# Side-chain swaps in a minibinder against NADH-quinone oxidoreductase subunit C

The starting design is a 63-residue minibinder that lays two helices and their connecting loop against NADH-quinone oxidoreductase subunit C from an unclassified Bacillota organism. All structures and effects here are computed predictions rather than measurements, so real binding may differ.

Target sequence: MSEERNTEHMEEQGAPKAAAPSPAQQQLVDDLRAALPGLEPAVRSDGWVELNVPRERWLDVAQTLRDDPRLGFDYLSMVSAVDYMEKGFQVVYHLLALLANKKLVVKVDAPERDNPVVPSVVSIWPTANFHEREAWDLMGVRFEGHPNLKRILMREDWVGHPLRKDYVDERPPRERVTRETYYEDLRRSRER

Starting design: SDEEDLEELFIEHGRFVKRAKKINPDIYKEALEHFKYEFENAYGFDNGGMSIEELVEYFASLR

Structure prediction before any mutation:
Amino acid sequence: MSEERNTEHMEEQGAPKAAAPSPAQQQLVDDLRAALPGLEPAVRSDGWVELNVPRERWLDVAQTLRDDPRLGFDYLSMVSAVDYMEKGFQVVYHLLALLANKKLVVKVDAPERDNPVVPSVVSIWPTANFHEREAWDLMGVRFEGHPNLKRILMREDWVGHPLRKDYVDERPPRERVTRETYYEDLRRSRER
Amino acid sequence: SDEEDLEELFIEHGRFVKRAKKINPDIYKEALEHFKYEFENAYGFDNGGMSIEELVEYFASLR
Repeated sequence: MSEERNTEHMEEQGAPKAAAPSPAQQQLVDDLRAALPGLEPAVRSDGWVELNVPRERWLDVAQTLRDDPRLGFDYLSMVSAVDYMEKGFQVVYHLLALLANKKLVVKVDAPERDNPVVPSVVSIWPTANFHEREAWDLMGVRFEGHPNLKRILMREDWVGHPLRKDYVDERPPRERVTRETYYEDLRRSRER
Repeated sequence: SDEEDLEELFIEHGRFVKRAKKINPDIYKEALEHFKYEFENAYGFDNGGMSIEELVEYFASLR
């Protein structure tokens, strides 16, 4: 079994060696291969179908995942980012196809640690709006093309991205907080 | 505003959960569990006396 992420997993793809997928999983793998040339979907040991997509293809692939009649992934239930330290970040998307009764995990690598970027998919799935802002806020992955990529969970003046594995609390001492910043924070936290 | 963006998220989630309830019980189960997870993370409290299904209905009916 390949434990490596990114394109190294694809270099062993001469013939399938892993699990015997269910007929439904195999059908999804076949449909993904047919609709998305050059990508290699796989069934994981836990039974999920997984697709690694290069970030430069992600927006086009996302469009196909939603619109291709064999696929019909019409709902994005979750966006999360995984911190792999020096290997950068990986954005993970959970997708559902309501009519086709299918579930898919998509993984998109942003291999740089400073200023990681992937395309936004807000234009395709509306739930991406908030979820991409959440990932930006907490992990520091930017989503190119997002209409309003601002912090949503942490304060605007928060330094850093608190869920990164190398995060150090770099907030200035409390005496550096201005009265204006203090009252703004208090007002937002107490809005009733 | 941030509150409006968050509300719009839950409107989208809730409408999908309702559609799934009518059409596809396996997807419904998945969508409902994700709705609950997202709601608890975003609003930071117990359900305030509403079941998760009632919360779905509340948000799905907002405009």

Along the binder's first helix, Asp2 and Asp5 form salt bridges with target Arg133, while Leu6 and Leu9 rest against target Phe130. Binder His13 hydrogen-bonds to target Tyr75, and binder Phe16 covers target Tyr75, Leu96 and Leu98. Asn24, in the binder's loop, hydrogen-bonds to target Asn101 and the Leu98 backbone. The second helix places His34 against target Ser77 and Glu38 near target Glu134. This is the first working design, the reference against which variants are ranked.

## L9A, H13Y and N24R

With L9A, H13Y and N24R together, predicted affinity falls. Alanine is much smaller than the leucine that contacts target Thr127, Phe130 and His131, and the other swaps replace hydrogen-bonding residues with larger ones. The design cannot be placed reliably on the target, so its new contacts are unknown and no single swap can be blamed.

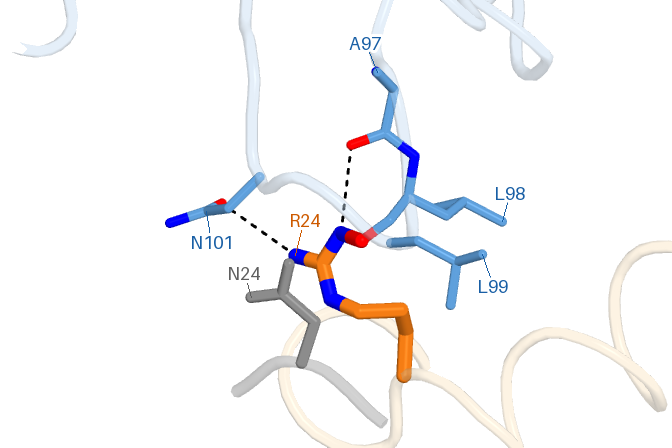
N24R near target Ala97, Leu98, Leu99 and Asn101, with the old side chain gray, the new one orange and target residues blue. These views use one predicted model apiece and draw its polar contacts as dashes; the text goes by what most predictions agree on, which may be fewer bonds.

## E12R, H13V and D26Q

Combining E12R, H13V and D26Q is predicted to impair binding. In the working design, Glu12 leans on target Pro126, and binder Asp26 has no stable partner. Valine cannot reproduce the hydrogen bond from binder His13 to target Tyr75, a plausible cost, although this design's position is too uncertain to confirm it.

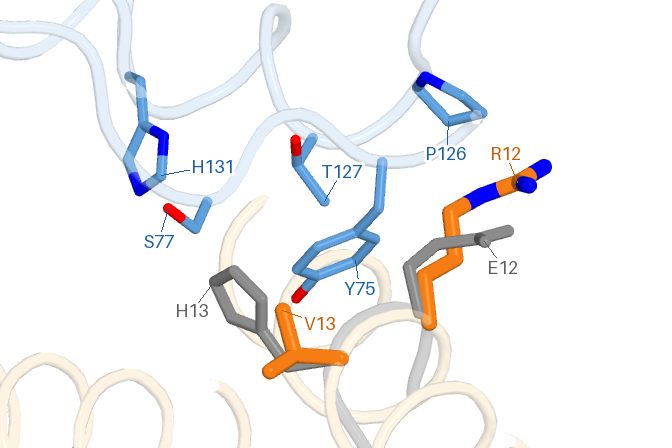
E12R and H13V, overlaid on the earlier pose, with target Tyr75, Ser77, Pro126, Thr127 and His131.

## E12V, F16W and A20M

Predicted affinity falls for the design carrying E12V, F16W and A20M. Binder Phe16 already sits against a hydrophobic patch, and binder Ala20 grazes target Leu98 in that same patch. Enlarging both may crowd it, but there is no dependable bound structure to check.

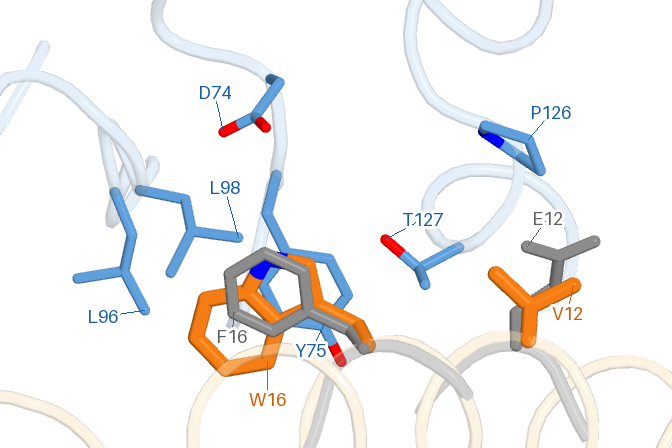
F16W and E12V, overlaid on the earlier pose, with target Tyr75, Leu96, Leu98, Pro126 and Thr127.

## D26I

D26I alone is predicted to impair binding. Asp26, early in the binder's second helix, makes no lasting target contact, and the variant's placement is uncertain, so contacts do not explain the result. Aspartate often stabilizes the start of a helix, which makes an effect on the binder's own fold possible.

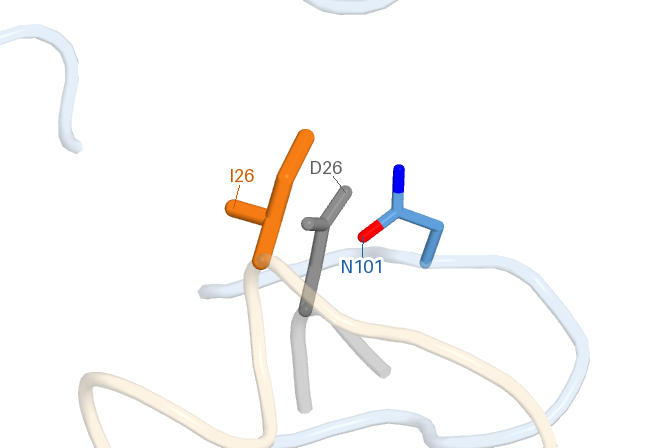
D26I shown with target Asn101.

## F16K

When F16K is the only swap, predicted affinity falls. A flexible, charged side chain replaces the ring lying against target Tyr75, Leu96 and Leu98. Lysine probably suits that greasy surface poorly, even with target Asp74 nearby, though no reliable arrangement emerges to show where it goes.

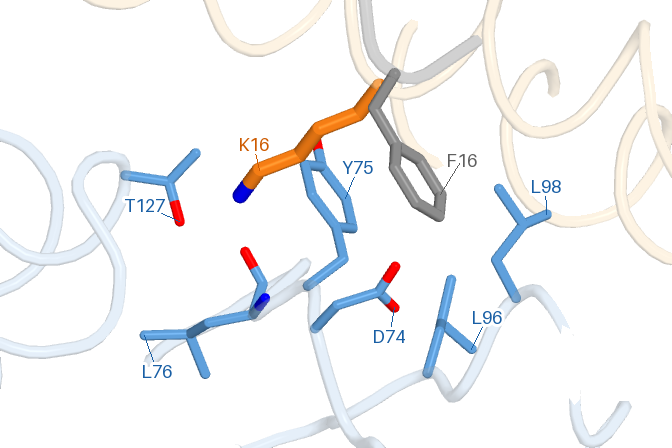
F16K, overlaid on the earlier pose, with target Asp74, Tyr75, Leu96 and Leu98.

## L9Y and H13N

The pair L9Y and H13N is predicted to impair binding. These binder positions lie a helical turn apart, and both original residues touch target Thr127. Tyrosine adds bulk beside target Phe130, while asparagine removes the ring resting on target Tyr75. Either could matter, and the new geometry is unresolved.

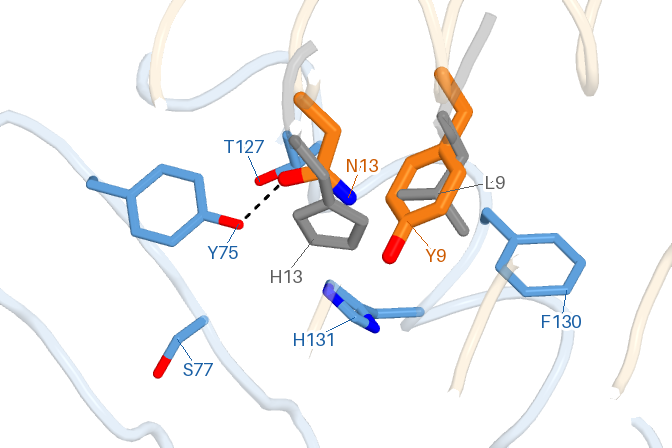
L9Y and H13N with target Tyr75, Ser77, Thr127, Phe130 and His131.

## N24R

Taken by itself, N24R makes predicted affinity fall. The compact amide of binder Asn24 hydrogen-bonds to both target Asn101 and the Leu98 backbone. Arginine can donate hydrogen bonds too, but is probably too long to keep this arrangement; its own contacts cannot be assigned. The starting sequence remains the working design.

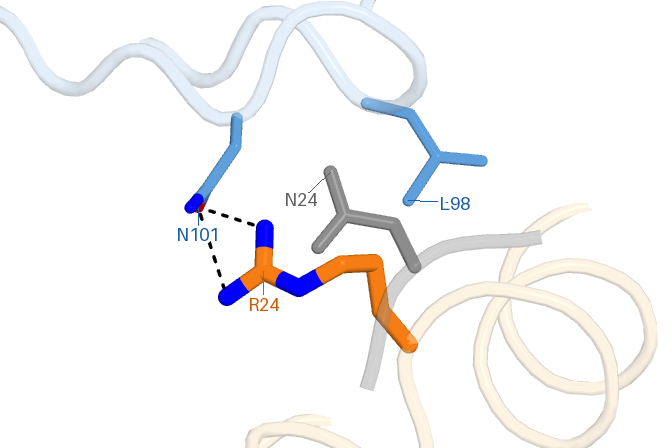
N24R beside target Leu98 and Asn101.

## L9H and V17I

Predicted affinity rises sharply with L9H and V17I. Binder His9 keeps the leucine's contacts with target Phe130 and His131 but leaves Thr127. Binder Ile17 just reaches target Tyr75, where valine had no steady partner.

The binder also shifts. Its His13 gains a hydrogen bond to target His131 and contact with Ser77, and its Ile27 meets target Asn101. In exchange, binder Glu12 leaves target Pro126, binder Phe16 leaves target Leu96, and binder Arg19 loses a salt bridge to target Asp74. The new seating may explain the gain, but neither swap is isolated. Both enter the working design.

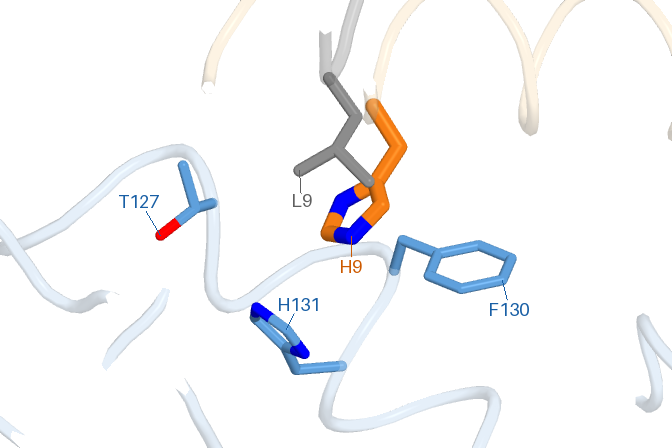
L9H with target Thr127, Phe130 and His131.

## E3R, H9E and Y43P

Together, E3R, H9E and Y43P are predicted to impair binding. The binder moves, and its Glu9 hydrogen-bonds to the backbone of target Phe130 but lacks the histidine's contact with His131. Binder Arg3 gives up a faint contact with target Leu186, while binder Pro43 meets target Leu153. Losing the histidine ring or putting proline in a helix could outweigh the added contacts.

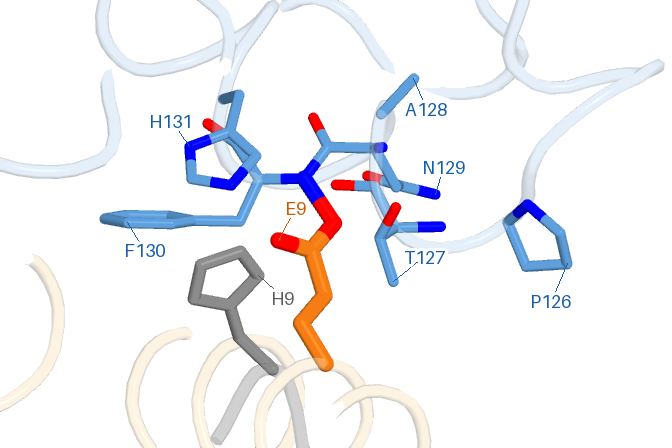
H9E beside the target stretch from Pro126 to His131.

## E4D, H34D and N41F

E4D, H34D and N41F leave predicted affinity about level. Binder position 4 stays clear of the target. Binder Asp34 keeps the hydrogen bond to target Ser77 and contact with Met78, but loses Trp48 and His94. Meanwhile, binder Phe41 gains contacts with target Glu134, Leu138 and Leu153 that asparagine lacked. A loss and a gain may be cancelling, and none of these swaps is kept.

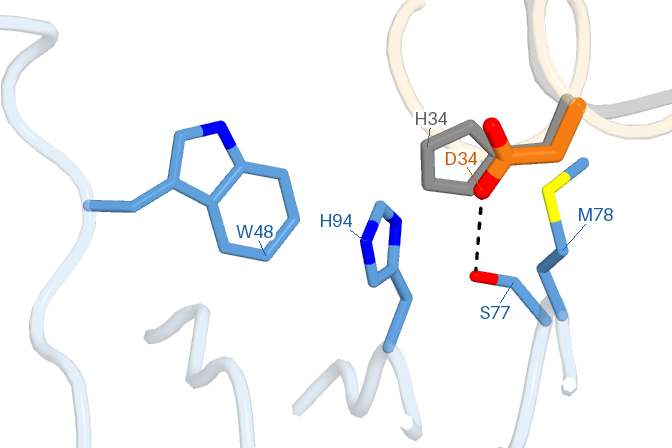
H34D with target Trp48, Ser77, Met78 and His94.

## N24Y, E30M and H34I

With N24Y, E30M and H34I, predicted affinity falls steeply. These swaps remove the amide that anchors the binder's loop, the glutamate that forms a salt bridge with target Lys103, and the histidine that hydrogen-bonds to target Ser77. Losing those polar links together is a likely cause, although the design has no trustworthy placement.

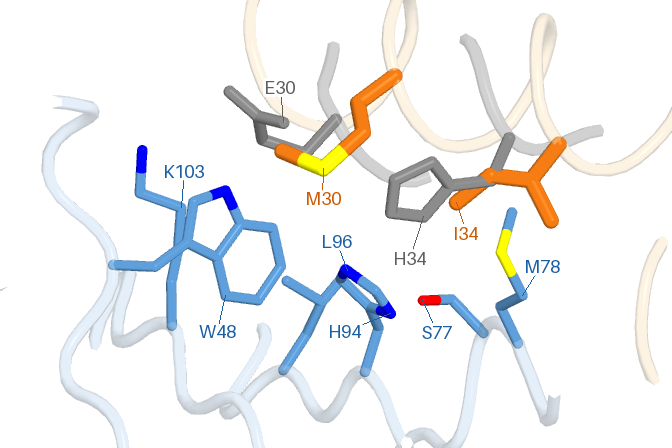
H34I and E30M with target Trp48, Ser77, Met78, His94, Leu96 and Lys103.

## Y37E

Y37E makes little difference to predicted affinity. Glutamate lies against target Met78 as tyrosine does, suggesting that this contact needs no aromatic ring. The working design keeps Tyr37.

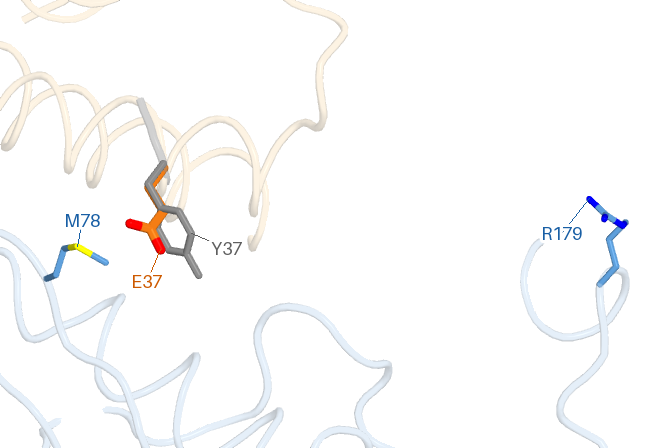
Y37E with target Met78 and Arg179.

## H9S, I17T and H34F

The design with H9S, I17T and H34F is predicted to bind less well. Binder Ser9 touches target Phe130 but not His131, and binder Thr17 loses the light contact with target Tyr75. Binder Phe34 keeps the histidine's neighbours but cannot hydrogen-bond to target Ser77. Any of these losses could contribute, even though binder Phe16 regains target Leu96.

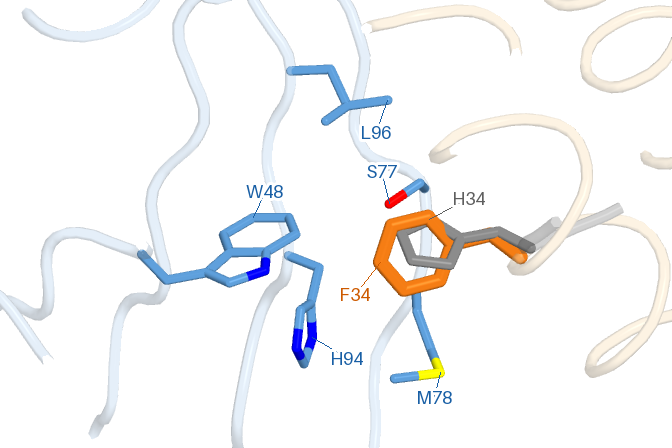
H34F with target Trp48, Ser77, Met78, His94 and Leu96.

## E12L

The single swap E12L is predicted to improve binding greatly. Where glutamate touches only target Thr127, leucine covers both Pro126 and Thr127, probably a better match for their nonpolar surfaces. Elsewhere, binder Arg19 recovers its salt bridge to target Asp74, and binder Tyr43 gains contact with target Phe130 and a hydrogen bond to Glu134, while binder Asp2 leaves target Ile152.

Valine here belonged to a losing design, but it is shorter and came with other swaps on a different background. Leu12 joins the working design.

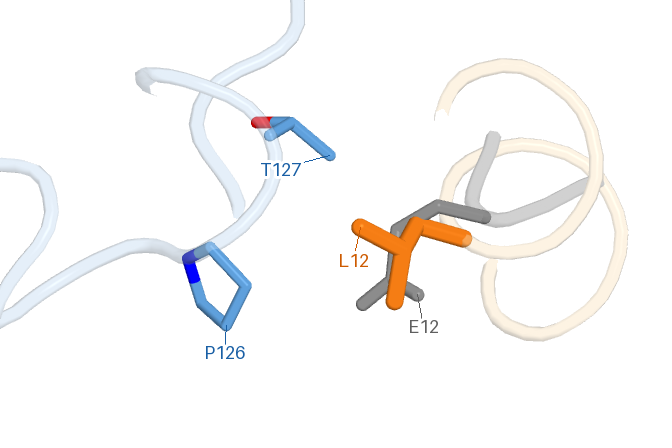
E12L beside target Pro126 and Thr127.

## D2W, E38N and A42K

Predicted affinity rises with D2W, E38N and A42K. Binder Trp2 trades a salt bridge with target Arg133 for contact with Ile152 and Tyr182, plus a hydrogen bond to the Ile152 backbone. Binder Asn38 removes a negative charge beside target Glu134 and hydrogen-bonds to the Ser77 backbone.

Where alanine only brushes target Glu134, binder Lys42 forms a salt bridge, adding hydrogen bonds to the target's Val79 backbone and, through its own backbone, to target Arg179. Binder Tyr43 switches its hydrogen bond from target Glu134 to His131 and loses Leu153. Better charge matching plausibly helps, but the credit cannot be divided. All three swaps are carried forward.

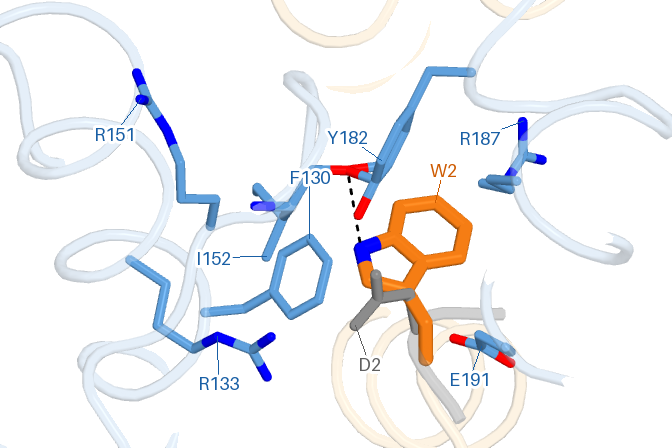
D2W with target Phe130, Arg133, Ile152 and Tyr182.

## Y43F

After Y43F, predicted affinity is essentially unchanged. The ring still rests on target Phe130 and Glu134, while the hydrogen bond to His131 disappears with the hydroxyl. That bond seems to add little, and the working design retains tyrosine.

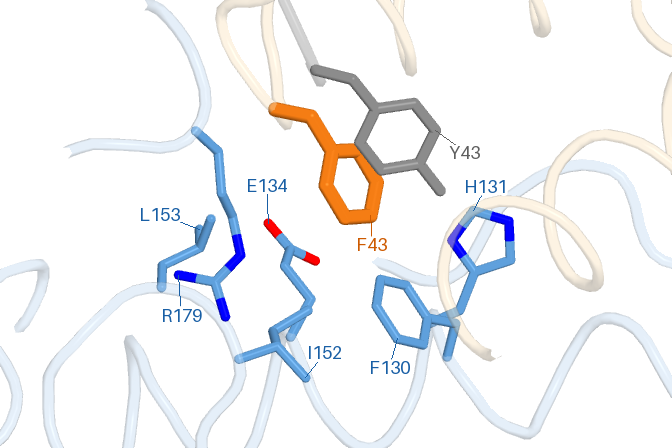
Y43F with target Phe130, His131, Glu134 and Leu153.

## The resulting design and what the target favors

The best design carries D2W, L9H, E12L, V17I, E38N and A42K, and its predicted affinity is far above that of the start, with a confidently modelled interface.

Final design: SWEEDLEEHFILHGRFIKRAKKINPDIYKEALEHFKYNFENKYGFDNGGMSIEELVEYFASLR

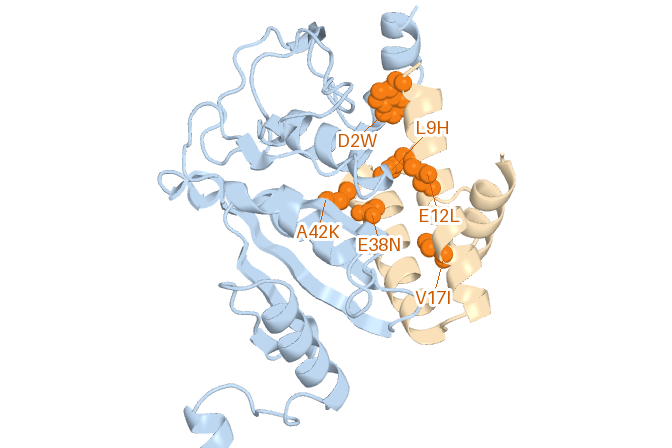
The whole final complex, with the target pale blue, the binder pale orange and side chains that differ from the start as orange spheres.

The clearest preferences come from single swaps. The predictions favor leucine at binder position 12 against target Pro126 and Thr127, phenylalanine over lysine at 16 against target Tyr75 and Leu98, and a compact asparagine at 24 for the hydrogen bonds to target Leu98 and Asn101.

Combined swaps suggest histidines at binder positions 9 and 13 around target His131, isoleucine at 17, and tryptophan at 2 beside target Ile152. Near target Glu134, they favor a neutral amide at binder position 38 and a positive charge at 42. More tentatively, they support keeping binder Glu30 opposite target Lys103 and a side chain at 34 that can hydrogen-bond to target Ser77.

The ring of binder Tyr37 and the hydroxyl of binder Tyr43 each look dispensable. The predictions argue against putting charge on the hydrophobic patch, stripping several polar anchors at once, or assuming that a residue without target contacts, such as binder Asp26, is free to change.